Q: What surface does this minibinder cover on its target, a putative bacterial amino-acid racemase?

The target sequence: MNGTPLHVGIVACSAEGAALCYRTLCAEGAQRLGPHAHPEISLHTHSLADYVACLDRGDLPGIGALMLSSADKLARAGADFLICPDNTIHQALGHVLPRSPLPWLHIAGEVAAQAAARSYRRIGLLGTRWLVESRVYPDKLEERGLHWLRPPEDDRAALGRIIMDELVYGVFKPDSVARLQGIIERLRDAGCDAVVLGCTELPLVLGDGNCALPTLDSTRILARAALARALRAG

The starting binder: RRRELRARHFNQLILALQEAFQANEDSSEAEVDAAGDAVLRRVKREYRAAAGSIPEEFARQLRDQRELIREHFLFERELRRLQ

Backbone model:
């Protein structure tokens, strides 16, 4: 009940994802704890270029090494548990967890928990091509008995291009928004009852107000789960 | 149908906010806020004209989306100014 909130460690990858996660923790922390109050937070990042180089070669052990390097530094800084607000590099978590100095919350695990709490049964996967074609979400959804579906090949390619060539640069094109909505409609028609927004850019153009399915904003779900974990009675 | 009408107005909000905020690259945060408020009021007015009323949940969705895009714009603007 009365206790100091746990110290959150953020293993960062992109500046935007890390900043969004950090700001969500602080803003919602203040709502829960009073003005300006939030848990202690430490953030460590290697250059995004190091992560991109590993991703381009398919080097999951290399990604894992970068994540462990950050985890070790955050443990020395006094973090009690770790989060990573990047969906794509969770592919390397199998190389991280056996050697990690601290426990982690898993972004797809937290999305799966919220999907289960909302009684969703079949989750459509949206994100970069790396993420959508990985087992990051399938593994965590299956642990909870939930089903999942990837978009068809043409839709995965279009989704990846729209994210990387437009949304990352703050470019919102009407044809691209319509294409993303069509992808969600096809997932609904195939039996999905929600979709995960597996990157920080998708919520800029997709929300419950313009999509045929409810949306699960992965980065904000993770940040809120971390806040709740940090605030549990200690 | 009602879902299609809501989606069209939600899309109009997204596109109009992008334009309004880009036009305010050098503006104060108060001016950015005013530009976003004007877009939000216009989209809500147009939806009411087409649908007769605006459901509370949809009005909240529009407000939340306006704030999400505003926060993103201001964050990206700060990054551009540091570089």
């Amino acid at each position: 009940m009365n206790g100091t909130p746990l110290h959150v460690g953020i293993v960062a990858c992109s500046a935007e994802g890390a900043a969004l996660c950090y700001r969500t923790l602080c803003a919602e922390g203040a709502q829960r704890l009073g003005p300006h109050a939030h848990p202690e937070i430490s953030l460590h990042t290697h250059s995004l270029a190091d992560y991109v180089a590993c991703l381009d070669r398919g080097d999951l052990p290399g990604i894992g090494a970068l994540m462990l390097s950050s985890a070790d530094k955050l443990a020395r800084a006094g973090a009690d548990f770790l989060i990573c607000p990047d969906n794509t590099i969770h592919q390397a978590l199998g190389h991280v967890l056996p050697r990690s100095p601290l426990p982690w919350l898993h972004i797809a695990g937290e999305v799966a928990a919220q999907a289960a709490a909302r009684s969703y049964r079949r989750i459509g996967l949206l994100g970069t091509r790396w993420l959508v074609e990985s087992r990051v979400y399938p593994d965590k959804l299956e642990e909870r008995g939930l089903h999942w579906l990837r978009p068809p090949e043409d839709d995965r390619a279009a989704l990846g291009r729209i994210i990387m060539d437009e949304l990352v640069y703050g470019v919102f094109k009407p044809d691209s928004v319509a294409r993303l909505q069509g992808i969600i409609e096809r997932l609904r028609d195939a039996g999905c009852d929600a979709v995960v927004l597996g990157c920080t850019e998708l919520p800029l153009v997709l929300g419950d107000g313009n999509c045929a399915l409810p949306t699960l904003d992965s980065t904000r779900i993770l940040a809120r789960a971390a806040l709740a974990r940090a605030l549990r009675a200690g | 149908r009602r879902r299609e009408l809501r989606a069209r107005h939600f899309n109009q909000l997204i596109l109009a906010l992008q334009e309004a905020f880009q036009a305010n690259e050098d503006s104060s945060e108060a001016e950015v806020d005013a530009a976003g408020d004007a877009v939000l009021r216009r989209v809500k007015r147009e939806y009411r004209a087409a649908a007769g009323s605006i459901p509370e949940e949809f009005a909240r969705q529009l407000r939340d989306q306006r704030e999400l895009i505003r926060e993103h714009f201001l964050f990206e603007r700060e990054l551009r100014r540091l570089q």

A: It covers a nonpolar patch formed by target F172, P174, P203, L204 and V205, along with polar residues such as E16, Q181, N210 and R220. Binder helix 1 meets this surface through positions from 3 to 18, and helix 3 through positions from 61 to 76. All structures and binding effects here are computed, and none is measured.

Q: What do N11T and I14E do in helix 1?

A: Predicted binding is much weaker. Threonine keeps asparagine's hydrogen bonds to target Q181 and N210 and reaches V177. Glutamate bonds to target N210 but loses isoleucine's contact with F172. A charge beside that nonpolar patch is probably costly, though the substitutions are not separated.

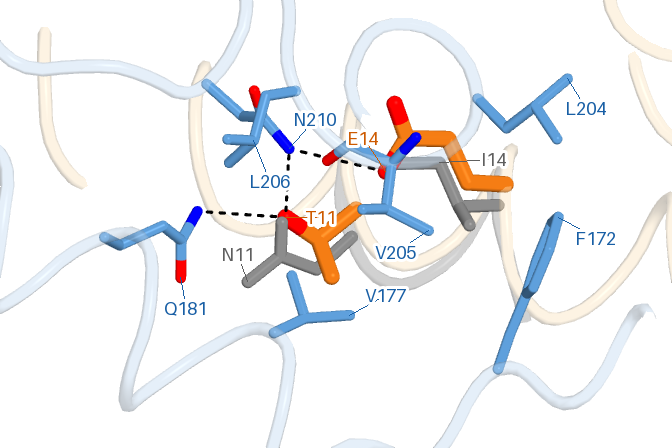
I14E and N11T near target F172, Q181, V205 and N210, with old side chains gray, new ones orange and target residues blue. Only one of the repeated predictions is pictured each time, with dashes for its possible hydrogen bonds; the text goes by what most predictions agree on, which may be fewer bonds.

Q: And L68M with I69L, in helix 3?

A: The predicted effect is positive, and both carry forward as the best design so far, the baseline for comparison. Methionine retains the contacts with target P203, L204 and R220, while leucine 69 keeps F172 and adds L204, perhaps filling the patch better.

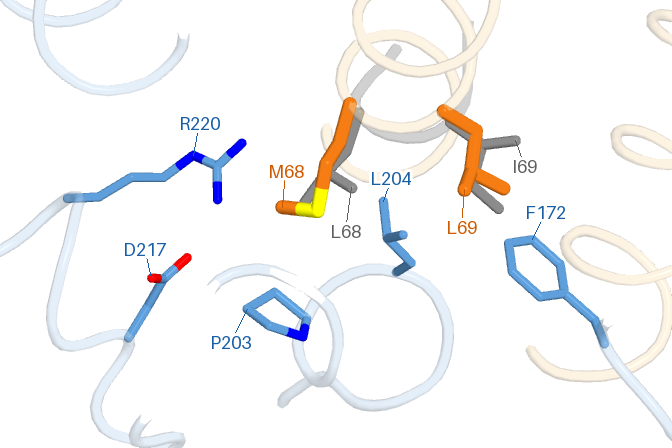
L68M and I69L with target F172, P203, L204 and R220.

Q: What about L15V and L69Y?

A: This variant has much weaker predicted binding. The shorter valine reaches target P174 but no longer F172. Tyrosine keeps leucine's partners and adds a hydrogen bond to the backbone of target L204, so its contacts show no obvious defect, though its bulk may fit poorly.

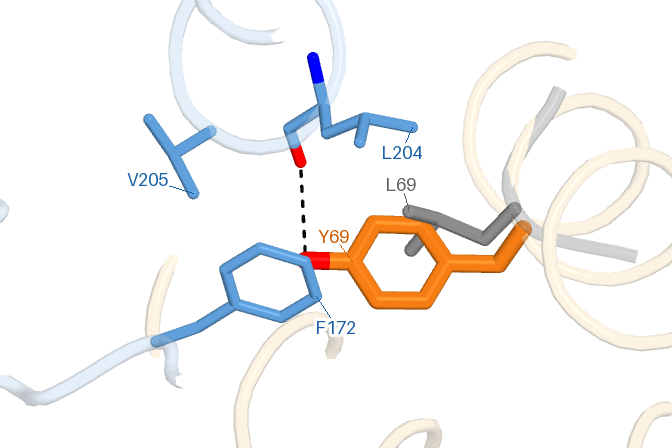
L69Y beside target F172, L204 and V205.

Q: How do N11V and L15P fare?

A: Their predicted effect is strongly negative. Valine cannot make asparagine's hydrogen bonds to target Q181 and N210. Proline loses target F172, only grazes P174, and may distort helix 1.

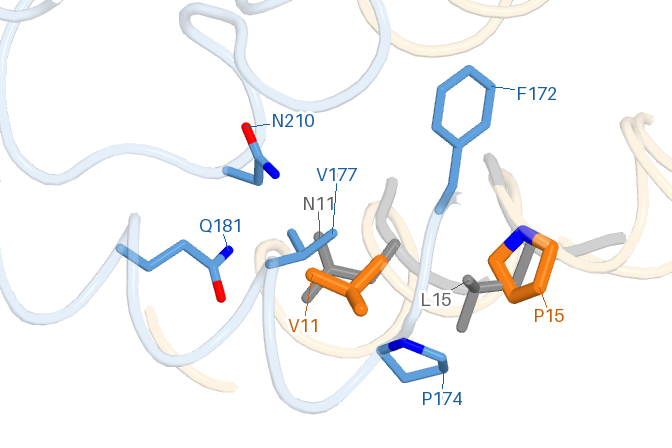
N11V and L15P with target F172, P174, Q181 and N210.

Q: Suppose R3K accompanies I14E?

A: Predicted binding is far weaker. Arginine sits near the like-charged target R188 and isoleucine against F172 and V205, but the variant's placement is too uncertain to assign new contacts. Both variants containing I14E fare badly, which casts suspicion on the glutamate.

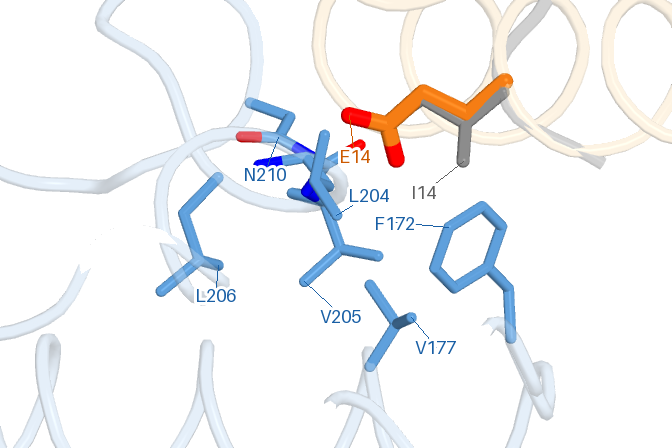
I14E among target F172, V205 and N210.

Q: What happens with L15A and E76D?

A: Predicted binding is about the same. Alanine gives up target F172 and P174, while aspartate no longer sits close to the like-charged target E16. Either leucine's contacts matter little, or reduced repulsion offsets their loss. Neither substitution is kept.

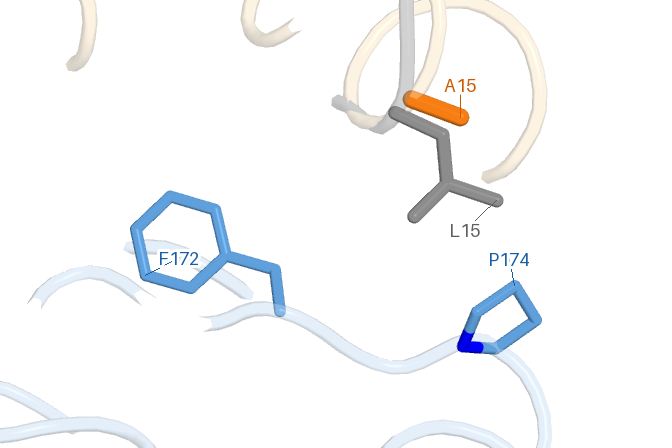
L15A beside target F172 and P174.

Q: And R3K with M68F?

A: The predicted effect is negative. Lysine trades proximity to target R188 for a backbone hydrogen bond with A212. Phenylalanine keeps methionine's partners and adds target L20, and binder E71 gains a salt bridge to target R23. These gains leave the decline unexplained.

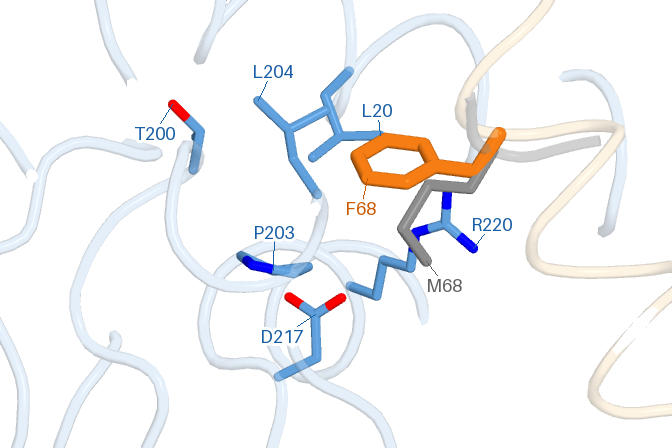
M68F with target L20, P203, L204 and R220.

Q: What do L15I and Q65R change?

A: Predicted binding hardly moves, so neither is retained. Isoleucine still meets target F172 and P174. Arginine keeps glutamine's backbone bond to target P203 and switches from L204 to L206. Binder Q22 gains a bond to target G170, while binder Q61 and M68 lose target D208 and L204, respectively.

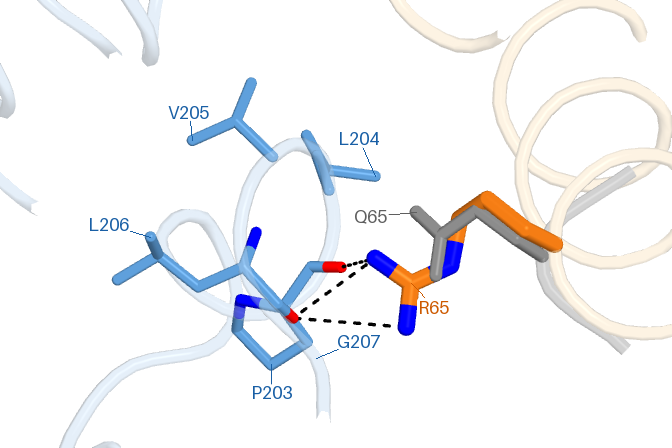
Q65R near target P203, L204 and L206.

Q: How about N11S and Q22S, both in helix 1?

A: The predicted effect is neutral, and the best design so far stands. Serine 11 preserves the hydrogen bonds to target Q181 and N210, suggesting that a small polar group suffices. Position 22 loses only a glancing contact with target G170, and binder F75 leaves target A15.

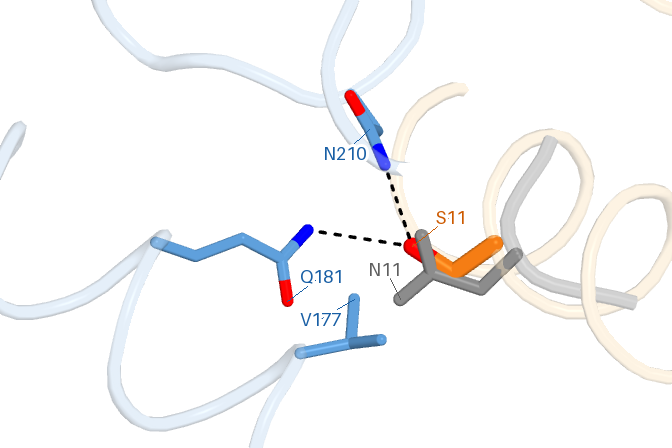
N11S with target V177, Q181 and N210.

Q: What follows from I14G and E76L?

A: Predicted binding weakens sharply. Glycine loses target V205 and scarcely reaches F172, while leucine removes the charge near target E16 without finding a stable partner. Glycine plausibly leaves a cavity and loosens the helix.

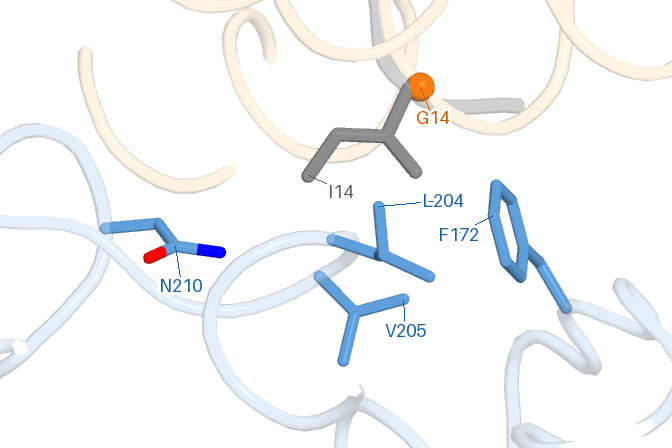
I14G beside target F172, L204 and V205.

Q: And Q18M with M68D?

A: The pair has a large negative predicted effect. Methionine 18 stays against target F172 but loses glutamine's bond to the G170 backbone. Aspartate forms a salt bridge with target R220 yet gives up P203 and L204, and binder I14 and L69 both lose target F172. The new bridge apparently cannot repay those losses.

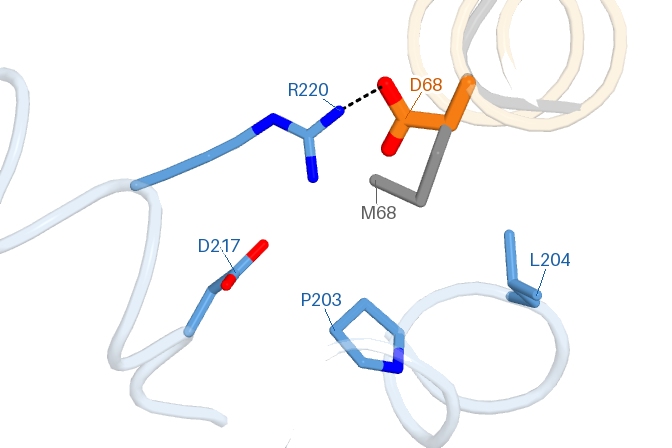
M68D with target P203, L204, D217 and R220.

Q: What about E71D and F75T, further along helix 3?

A: Predicted binding is essentially unchanged, and neither carries forward. Aspartate turns a marginal contact with target R23 into a salt bridge. Threonine hydrogen-bonds to that arginine, replacing the ring's contacts with target A15, E16, A19 and R23, while binder H72 loses its bond to target E16. Polar gains may balance the losses.

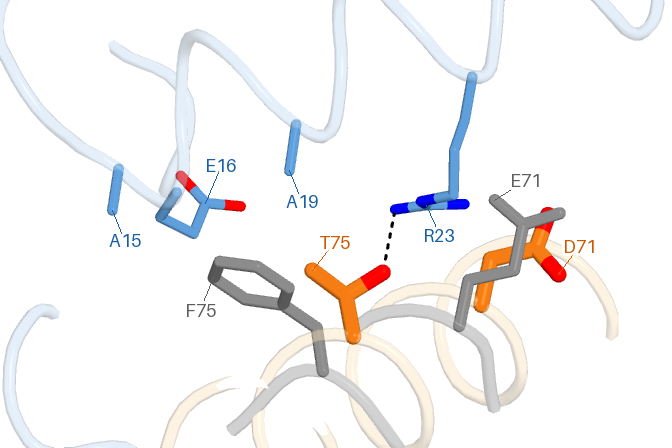
F75T and E71D near target A15, E16, A19 and R23.

Q: How do I14V and M68K do?

A: Predicted binding is stronger, making this the best design so far. Valine keeps isoleucine's contacts with target F172 and V205. Lysine leaves target P203 and L204 and forms a salt bridge with D217, while still lying against the like-charged R220. That bridge is a plausible source of the gain, although valine may contribute.

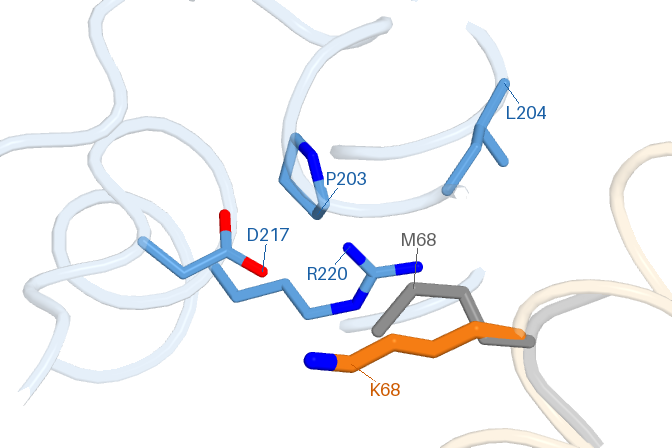
M68K with target P203, L204, D217 and R220.

Q: From there, what do K68P and E76A do?

A: They make predicted binding much weaker. Proline touches target R220 but loses the D217 bridge and probably disturbs helix 3. Alanine removes the charge near target E16 and has no lasting contact, while binder Q61 picks up target G209.

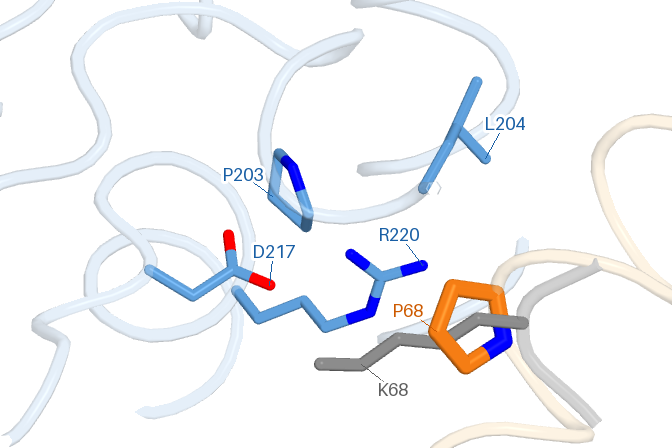
K68P beside target D217 and R220.

Q: And F10I with F75M?

A: The predicted effect is strongly negative. Isoleucine keeps target G209 and N210, but methionine holds only target A19, losing A15 and E16. Binder Q61 also loses target D208. Either ring may supply a broad surface that its replacement lacks.

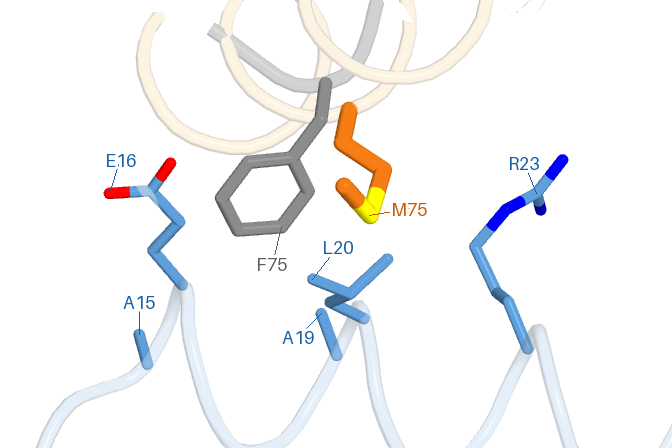
F75M near target A15, E16 and A19.

Q: What about K68H and F75Y?

A: Predicted binding is weaker. Histidine exchanges the target D217 bridge and R220 contact for P203 and L204, and tyrosine keeps target E16 and A19 but loses A15. Shorter and mostly neutral, histidine may be a poor stand-in for lysine.

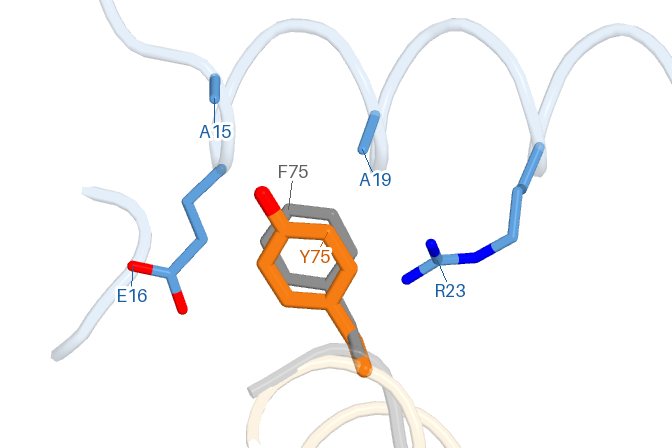
F75Y with target A15, E16, A19 and R23.

Q: Which design is best overall?

A: The one carrying I14V, L68K and I69L relative to the start. Its predicted binding is much stronger than the starting binder's, and its interface is modelled with confidence.

Its sequence: RRRELRARHFNQLVLALQEAFQANEDSSEAEVDAAGDAVLRRVKREYRAAAGSIPEEFARQLRDQREKLREHFLFERELRRLQ

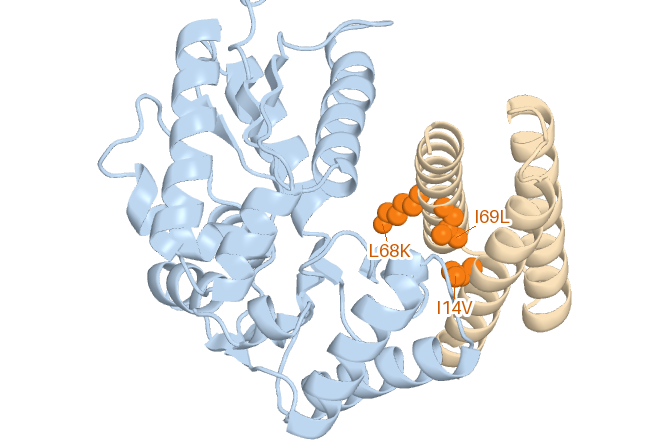
The whole final complex, with the target pale blue, the binder pale orange and the substituted side chains as orange spheres.

Q: So what does this target want from a binder?

A: The predictions favor aliphatic side chains at binder positions 14 and 69, here valine and leucine, covering target F172, L204 and V205, with lysine at 68 reaching target D217. Around them, the favored design has hydrogen-bonding groups: position 11 for target Q181 and N210, 18 and 65 for the target backbone, and 72 for target E16. It keeps phenylalanine at 10 and 75, although threonine at 75 is tolerated alongside E71D, and position 15 can vary in some pairings.

The predictions disfavor glutamate or glycine at 14, aspartate or aromatic rings at 68, tyrosine at 69, and proline within either contact helix. Because every variant pairs two substitutions, these preferences for single positions remain inferences.